# A nanobody against the strands of a Bacillales oxidoreductase

A phenylalanine stood out on the target, a Bacillales sequence annotated as NADH:ubiquinone oxidoreductase and possibly just one domain of it. Its ring sat on a strand, in a site that mixed hydrophobic and polar side chains. A script tried substitutions in a nanobody facing this site, each time starting from the best design so far, the incumbent. All structures and binding effects here came from computation, and none was measured in a laboratory.

Target sequence: MYHNPYGYPTYMHHHQYVDHSYNRAPQFENKIGQYYILPKSVQLPTGYTIPANTRVFIHNVTLTTTGEELVTLVAPVLKGGNWVSETIKDIPASQL

Starting nanobody: EVQLVESGGGLVQAGGSLRLSCVASGIISSNSIRAWYRQPPGNERDWVATIFGGGTKYADSVKGRFTVSRDNAKNTLYLQMNSLEPEDTATYYCWDFLSDIWGQGTLVTVSS

Here is the predicted structure of the unmutated complex.
């Protein structure tokens, strides 16, 4: 998904357009709806580790008050000998 | 084992329409994540559209022209392509997230 800052309502939130925030394109907001190949492993709160190079699905992205992306992703996880899709909410983008 | 077979590609004039189908073998959940990608000649594979339990998403280049849908009774994913442009010329692939399986592709050629 392509981010279009002119169609994005963030400048209405600021009461003026703040162009310096666009010097850093969002890392994951533009990937909502696409697969993403993890460059490093991700340890889940359950103790399961998603290996590096796993294809995951970027389901949603939200921002913290400091502007860090929190990513909700769907990962294939092995449970009881079967692969299942597991949704993991609010992973900081720094971990991806 | 899941297998995916695309069909419906062909030669079409610019401005025309095609509907692609992707038939899956096996049981398809209504919540499964499925997507269309395309590979233009000489280029990398690009994302087109995804359907999932929470809705649909589209690449900006196809938004408003393409519609992804599915018929779970037929185990079939569809891509309705309208207002086709020569830039839409590509081999179109369907993809199943959970199995990480791709179809063999169906060629769409859009003539000017």
């Amino acid at each position: 998904m392509y981010h279009n800052p002119y169609g994005y309502p963030t400048y209405m939130h600021h009461h003026q357009y703040v162009d310096h925030s666009y010097n850093r394109a969002p890392q994951f907001e533009n990937k909502i709806g696409q697969y993403y190949i993890l460059p490093k492993s991700v340890q889940l709160p359950t103790g399961y580790t998603i290996p590096a190079n796993t294809r995951v699905f970027i389901h949603n992205v939200t921002l913290t008050t400091t502007g860090e992306e929190l990513v909700t992703l769907v990962a294939p996880v092995l449970k009881g000998g079967n692969w299942v899709s597991e949704t993991i909410k609010d992973i900081p983008a720094s971990q991806l | 084992e899941v297998q995916l077979v695309e069909s419906g590609g062909g030669l079409v004039q610019a401005g025309g329409s095609l509907r692609l189908s992707c038939v899956a073998s096996g049981i398809i959940s209504s919540n499964s994540i499925r997507a269309w990608y395309r590979q233009p000649p000489g280029n990398e594979r690009d994302w087109v559209a995804t359907i999932f339990g929470g809705g649909t998403k589209y690449a900006d280049s196809v938004k408003g022209r393409f519609t992804v849908s599915r018929d779970n009774a037929k185990n079939t994913l569809y891509l309705q392509m309208n207002s086709l442009e020569p830039e839409d010329t590509a081999t179109y692939y369907c993809w199943d997230f959970l199995s990480d399986i791709w179809g063999q592709g169906t060629l769409v050629t859009v003539s000017s």

Numbering runs sequentially along each chain, without an antibody scheme. The phenylalanine was target F57, and binder I33, T50, F52 and F97 all began in contact with it.

## Around the target's phenylalanine

Step 1 paired I33T in CDR1 with W95Q in CDR3 and was expected to weaken binding. Binder I33 had rested on target F57 and V74, and W95 on target Y35. The variant had no reliable pose. Both replacements were smaller and more polar, so lost hydrophobic contact was a plausible cause.

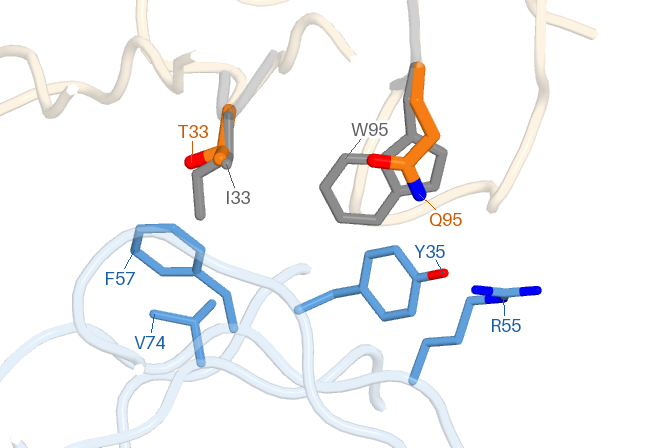
I33T and W95Q overlaid on the earlier pose near target Y35, F57 and V74, with old side chains gray, new ones orange and target residues blue. Only one of the repeated predictions is pictured each time, with dashes for its possible hydrogen bonds; the description keeps to bonds found in a majority of the models.

Step 2, F97A in CDR3, was likely very detrimental to binding. The ring had lain against target V56, F57, V74, A75 and P76. Alanine's methyl group could hardly cover that hydrophobic patch, and no convincing complex emerged.

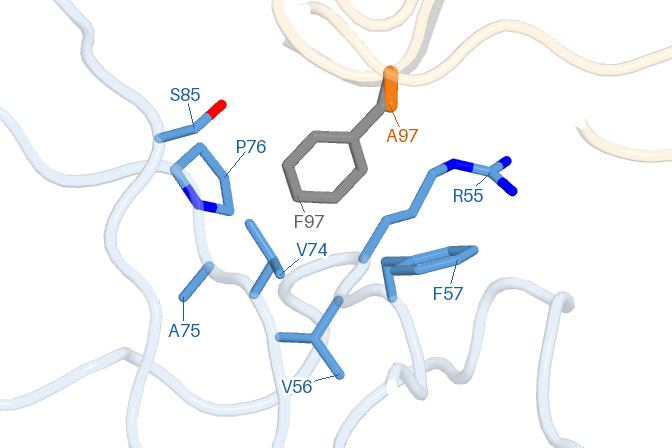
F97A overlaid on the earlier pose near target F57, V74 and P76.

In step 3, the variant with F52L in CDR2 and D100Y in CDR3 was predicted to lose much of its affinity. F52 had touched target F57 and H59, while D100 formed a salt bridge with target R55. An aromatic ring and a charge disappeared together, and the uncertain pose left the blame unassigned.

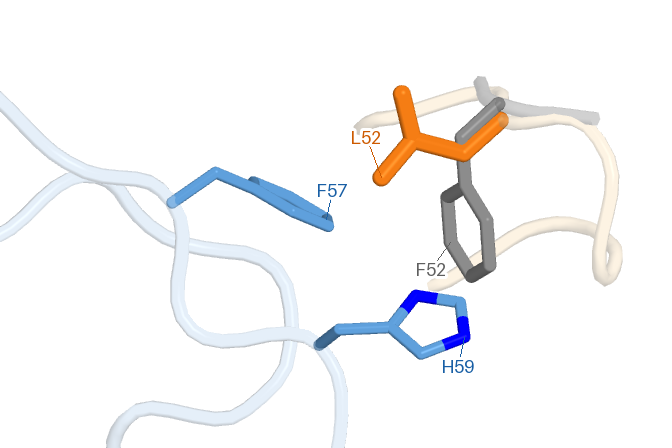
F52L overlaid on the earlier pose beside target F57 and H59.

Computationally, step 4's K57R in CDR2 bound comparably to the incumbent. Arginine kept lysine's contacts with target I32 and G33 and added a hydrogen bond to the backbone of target H59. That brought no clear benefit, so lysine stayed.

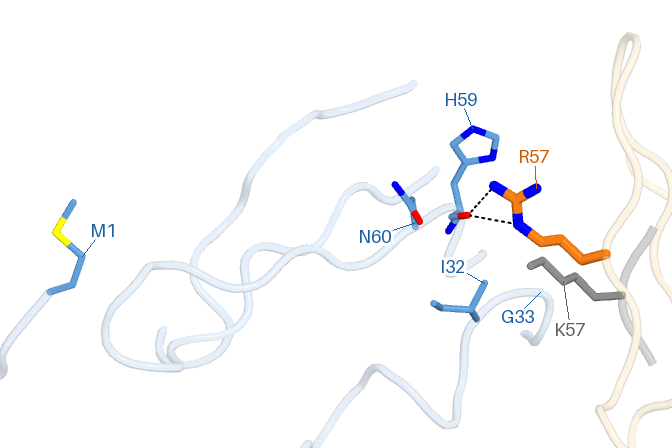
K57R near target I32, G33 and H59.

For predicted binding, step 5's F97Y was a long way backward. The phenylalanine's contacts around target V74 and P76 gave way to an unresolved pose. Tyrosine adds only a hydroxyl, which suggested little tolerance for extra bulk or polarity here.

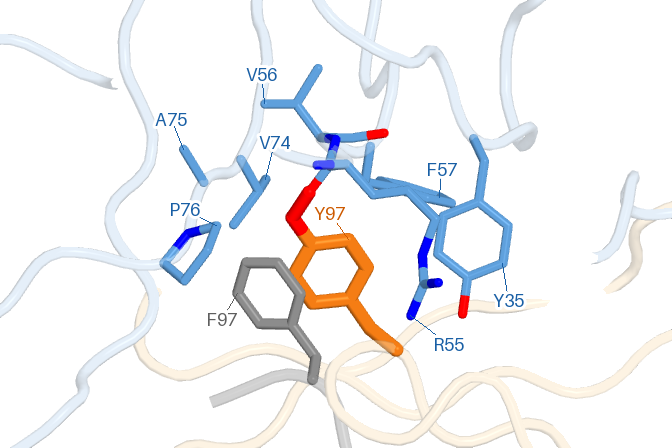
F97Y among target F57, V74 and P76.

Against F97G in step 6, the incumbent was predicted to be much the better binder. Glycine left no side chain to cover the same patch and probably loosened the loop as well. The variant could not be placed reliably.

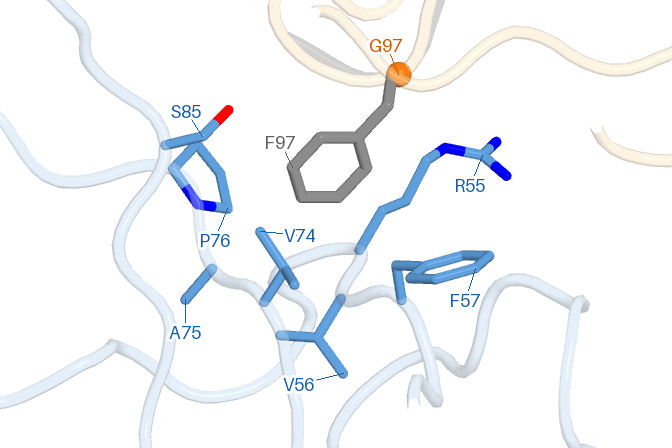
F97G overlaid on the earlier pose near target F57, V74 and P76.

## CDR1, CDR2 and the target's histidine

Step 7 combined N31D in CDR1 with G55D in CDR2 and was expected to improve binding. Neither position had made steady contact. Binder D31 still made none, but D55 grazed target H59, and binder T50 gained contact with target G33. A carboxylate can suit a neighboring histidine, though neither substitution was tested alone. Both entered the incumbent.

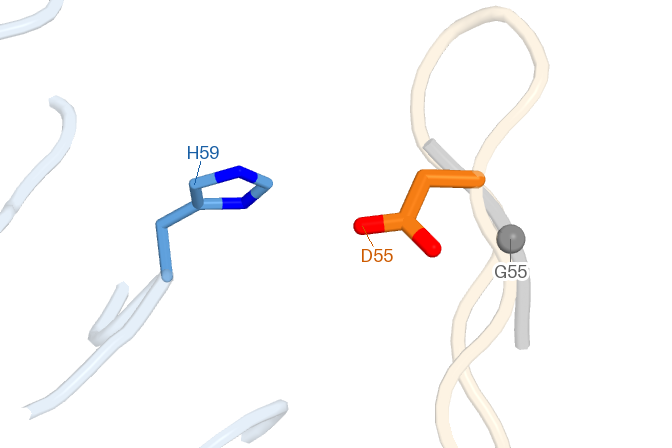
G55D beside target H59.

Step 8, G53H with T56L in CDR2, was likely neutral for binding. Neither position held the target before or after. The pose shifted, bringing binder D31 and F52 against target S85 while binder T50 left target G33. The pair was dropped.

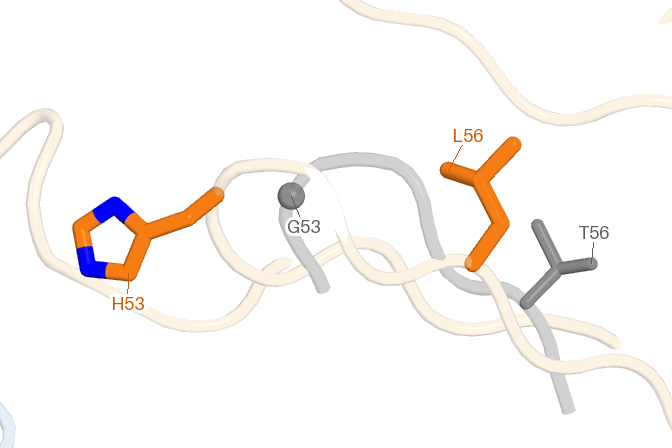
G53H and T56L, with no target residue close enough to draw.

Step 9 retried F97Y on the updated incumbent, and the variant was predicted to lose affinity heavily. The ring's contacts with the hydrophobic patch again gave way to an unreliable pose, so the new aspartates had not made tyrosine acceptable.

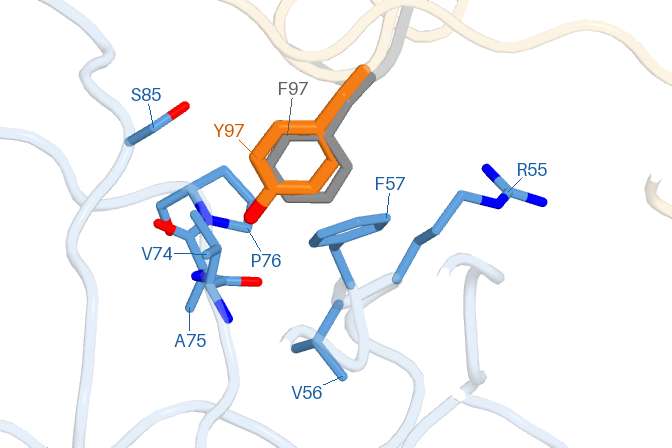
F97Y overlaid on the earlier pose near target F57, V74 and P76.

Computationally, the binder carrying I33L and K57R in step 10 bound more favorably than the incumbent. Leucine kept isoleucine's contacts with target F57 and V74 and also reached target H59. In a shifted pose, position 57 left target I32 and G33 for N60, and binder D31 and F52 met target S85. Framework Y37 hydrogen-bonded to the backbone of target G33 as binder T50 ceased to.

K57R alone had looked neutral on an earlier background, hinting that leucine's shape mattered, by itself or with arginine. Both were carried forward.

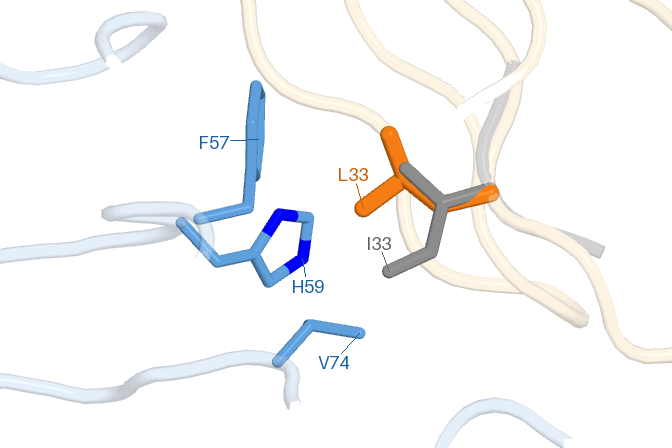
I33L near target F57, H59 and V74, with the old binder overlaid on the new pose.

## The serine rim and its neighbors

In terms of predicted binding, step 11's R34M in CDR1 with G53R in CDR2 was a setback. Position 34 made no steady contact either way, while the previously unengaged position 53 gained a hydrogen bond to the backbone of target S85. The contacts did not explain the loss.

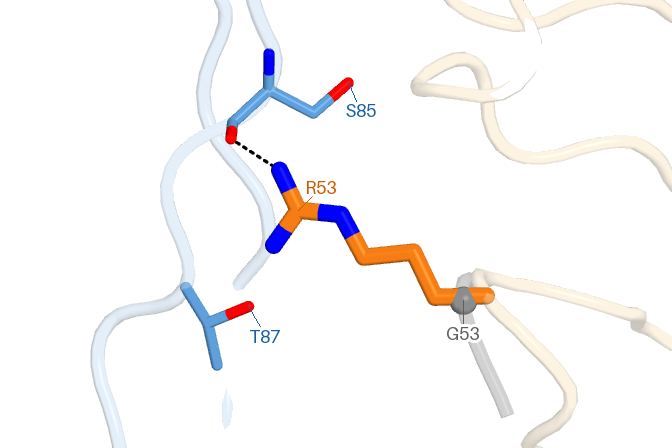
G53R near target S85 and T87.

With R57N and F97L in step 12, the incumbent was expected to remain by far the better binder. Asparagine gave up arginine's contact with target N60 and only brushed H59. Leucine still met target V56, V74, A75 and P76 but lost Y35 and F57. Binder D55 also lost a hydrogen bond to target H59. Missing ring contact could have contributed, but the effects were entangled.

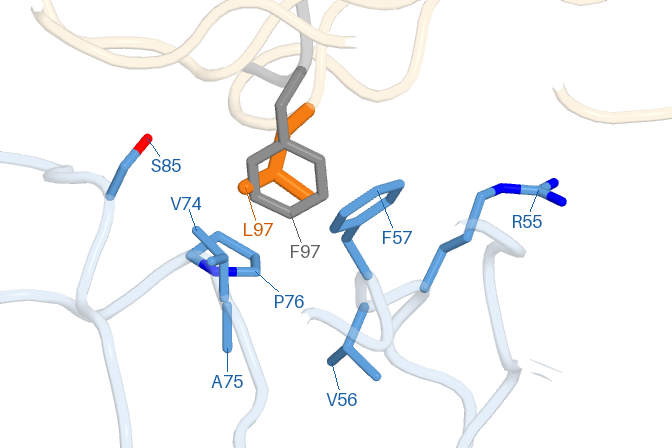
F97L among target F57, V74 and P76.

Step 13, S32Y in CDR1 with T56I in CDR2, was expected to weaken binding. Serine had just reached target S85, whereas tyrosine found no steady partner, and position 56 stayed unengaged. Binder D31 lost its backbone hydrogen bond to target S85, a loss perhaps not offset by a new bond from binder R57 to target N60.

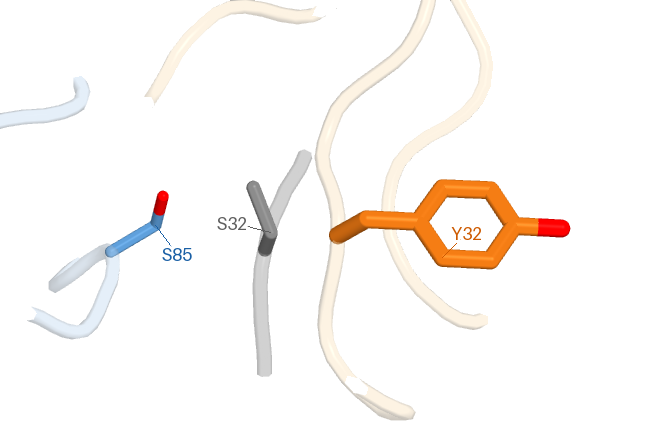
S32Y near target S85.

Step 14, S32D, was likely beneficial for binding. A glancing contact with target S85 became a hydrogen bond, although binder D31's backbone bond to that serine disappeared. A short carboxylate is a good acceptor for a serine, which probably explained the gain. This lone substitution joined the incumbent.

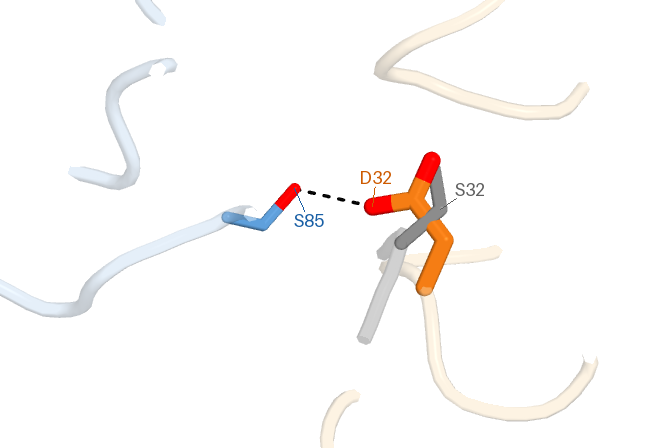
S32D beside target S85.

The step 15 variant, D55S with R57L, was predicted to suffer a large drop in affinity. Serine lost aspartate's hydrogen bond to target H59, and leucine moved from target N60 to H59. This polar edge seemed to prefer the charged pair, and a salt bridge gained between binder D100 and target R55 did not compensate.

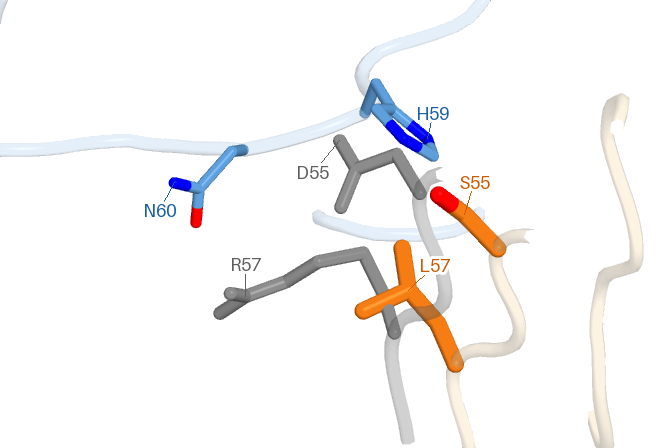
R57L and D55S near target H59 and N60.

Computationally, step 16's D32I with R34M bound far less favorably than the incumbent. Isoleucine could not keep the hydrogen bond to target S85, position 34 remained out of contact, and the pose shifted. That fitted a preference for aspartate at 32, though R34M had now appeared in two losing pairs and might have shared responsibility.

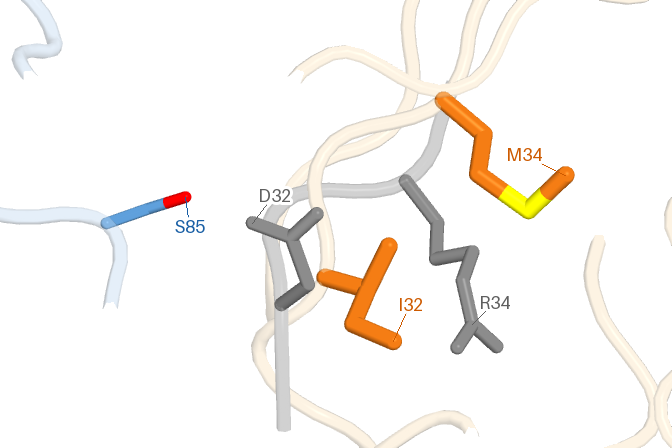
D32I and R34M, with target S85.

## CDR3 and the hydrophobic patch

For predicted binding, W95I with L98R in step 17 was a major setback. By then binder W95 rested on target F57, and L98 on target P76, V84 and S85. Shrinking the first and putting a charge on the second plausibly disrupted this packing, but no dependable pose showed how.

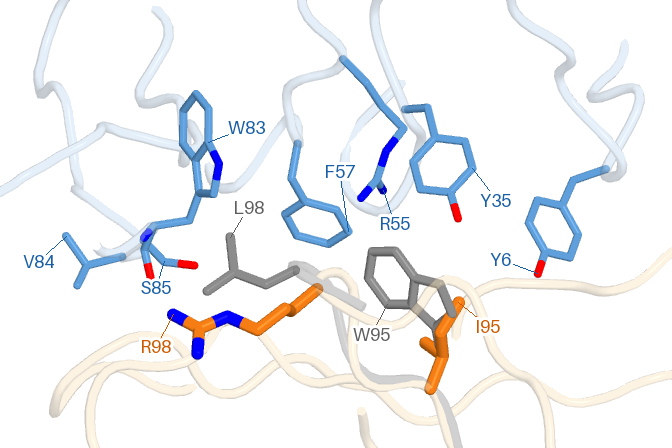
L98R and W95I overlaid on the earlier pose near target F57, W83 and V84.

Facing T50S in CDR2 with F97Y in step 18, the incumbent was predicted to bind much better. Serine kept threonine's contact with target F57 but lost H59. Tyrosine this time settled on the patch, adding hydrogen bonds to the backbones of target R55 and V74. Those bonds may not have repaid the cost of burying a hydroxyl, though T50S could also have hurt.

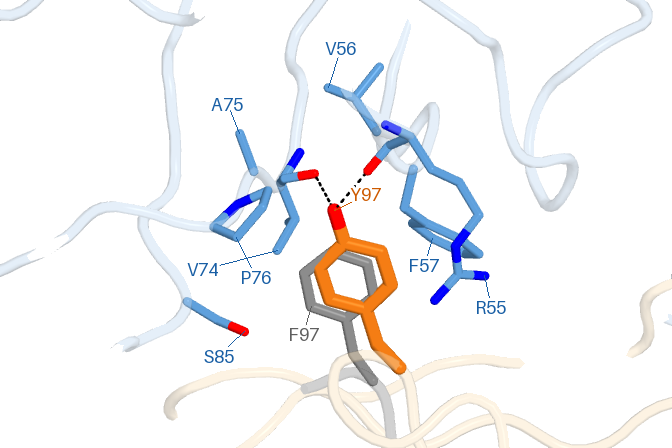
F97Y among target R55, F57 and V74.

Step 19, F97W with L98Y, was expected to weaken binding sharply. The original pair had covered a surface running from target F57 to P76 and V84. The larger rings may have crowded it, but the pose was too uncertain to tell.

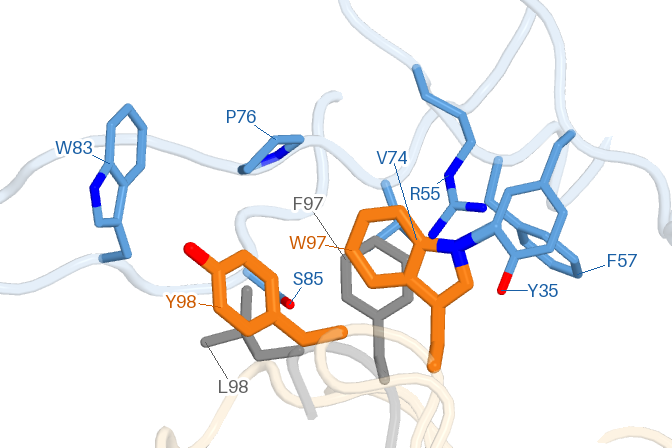
F97W and L98Y near target F57, P76 and W83.

## What this target wants

The best design overall came from step 14 and carried N31D, S32D, I33L, G55D and K57R. It was predicted to bind far better than the start, with a confidently modelled interface.

Final nanobody: EVQLVESGGGLVQAGGSLRLSCVASGIISSDDLRAWYRQPPGNERDWVATIFGGDTRYADSVKGRFTVSRDNAKNTLYLQMNSLEPEDTATYYCWDFLSDIWGQGTLVTVSS

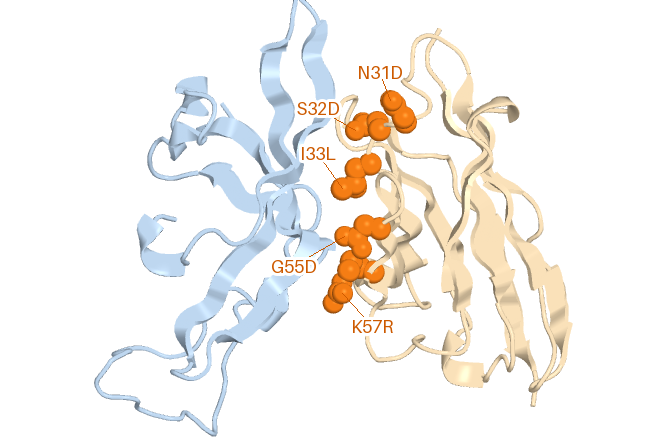
The whole final complex, with the target pale blue, the binder pale orange and side chains that differ from the start as orange spheres.

Above all, the predictions favored phenylalanine at binder position 97, against target V56, F57, V74, A75 and P76. Every variant that replaced it fared far worse, whether the side chain was smaller, larger or hydroxylated. Around it they favored hydrophobic packing from binder L33, F52, W95 and L98, with T50 against target F57 and H59, although those positions were only tested in pairs. Framework Y37 and W47, never varied, met the target around G33.

At the rim, the predictions favored polar side chains: binder D32 for target S85, D55 for target H59 and R57 beside target N60, with the cleanest evidence for D32. They argued against bulky or hydrophobic residues at 32, gave no reward for enlarging 53 or 56, and cautioned against R34M. An extra hydrogen bond or salt bridge was no guarantee of better predicted binding, especially when it came with a change to the central phenylalanine or the loss of those rim contacts.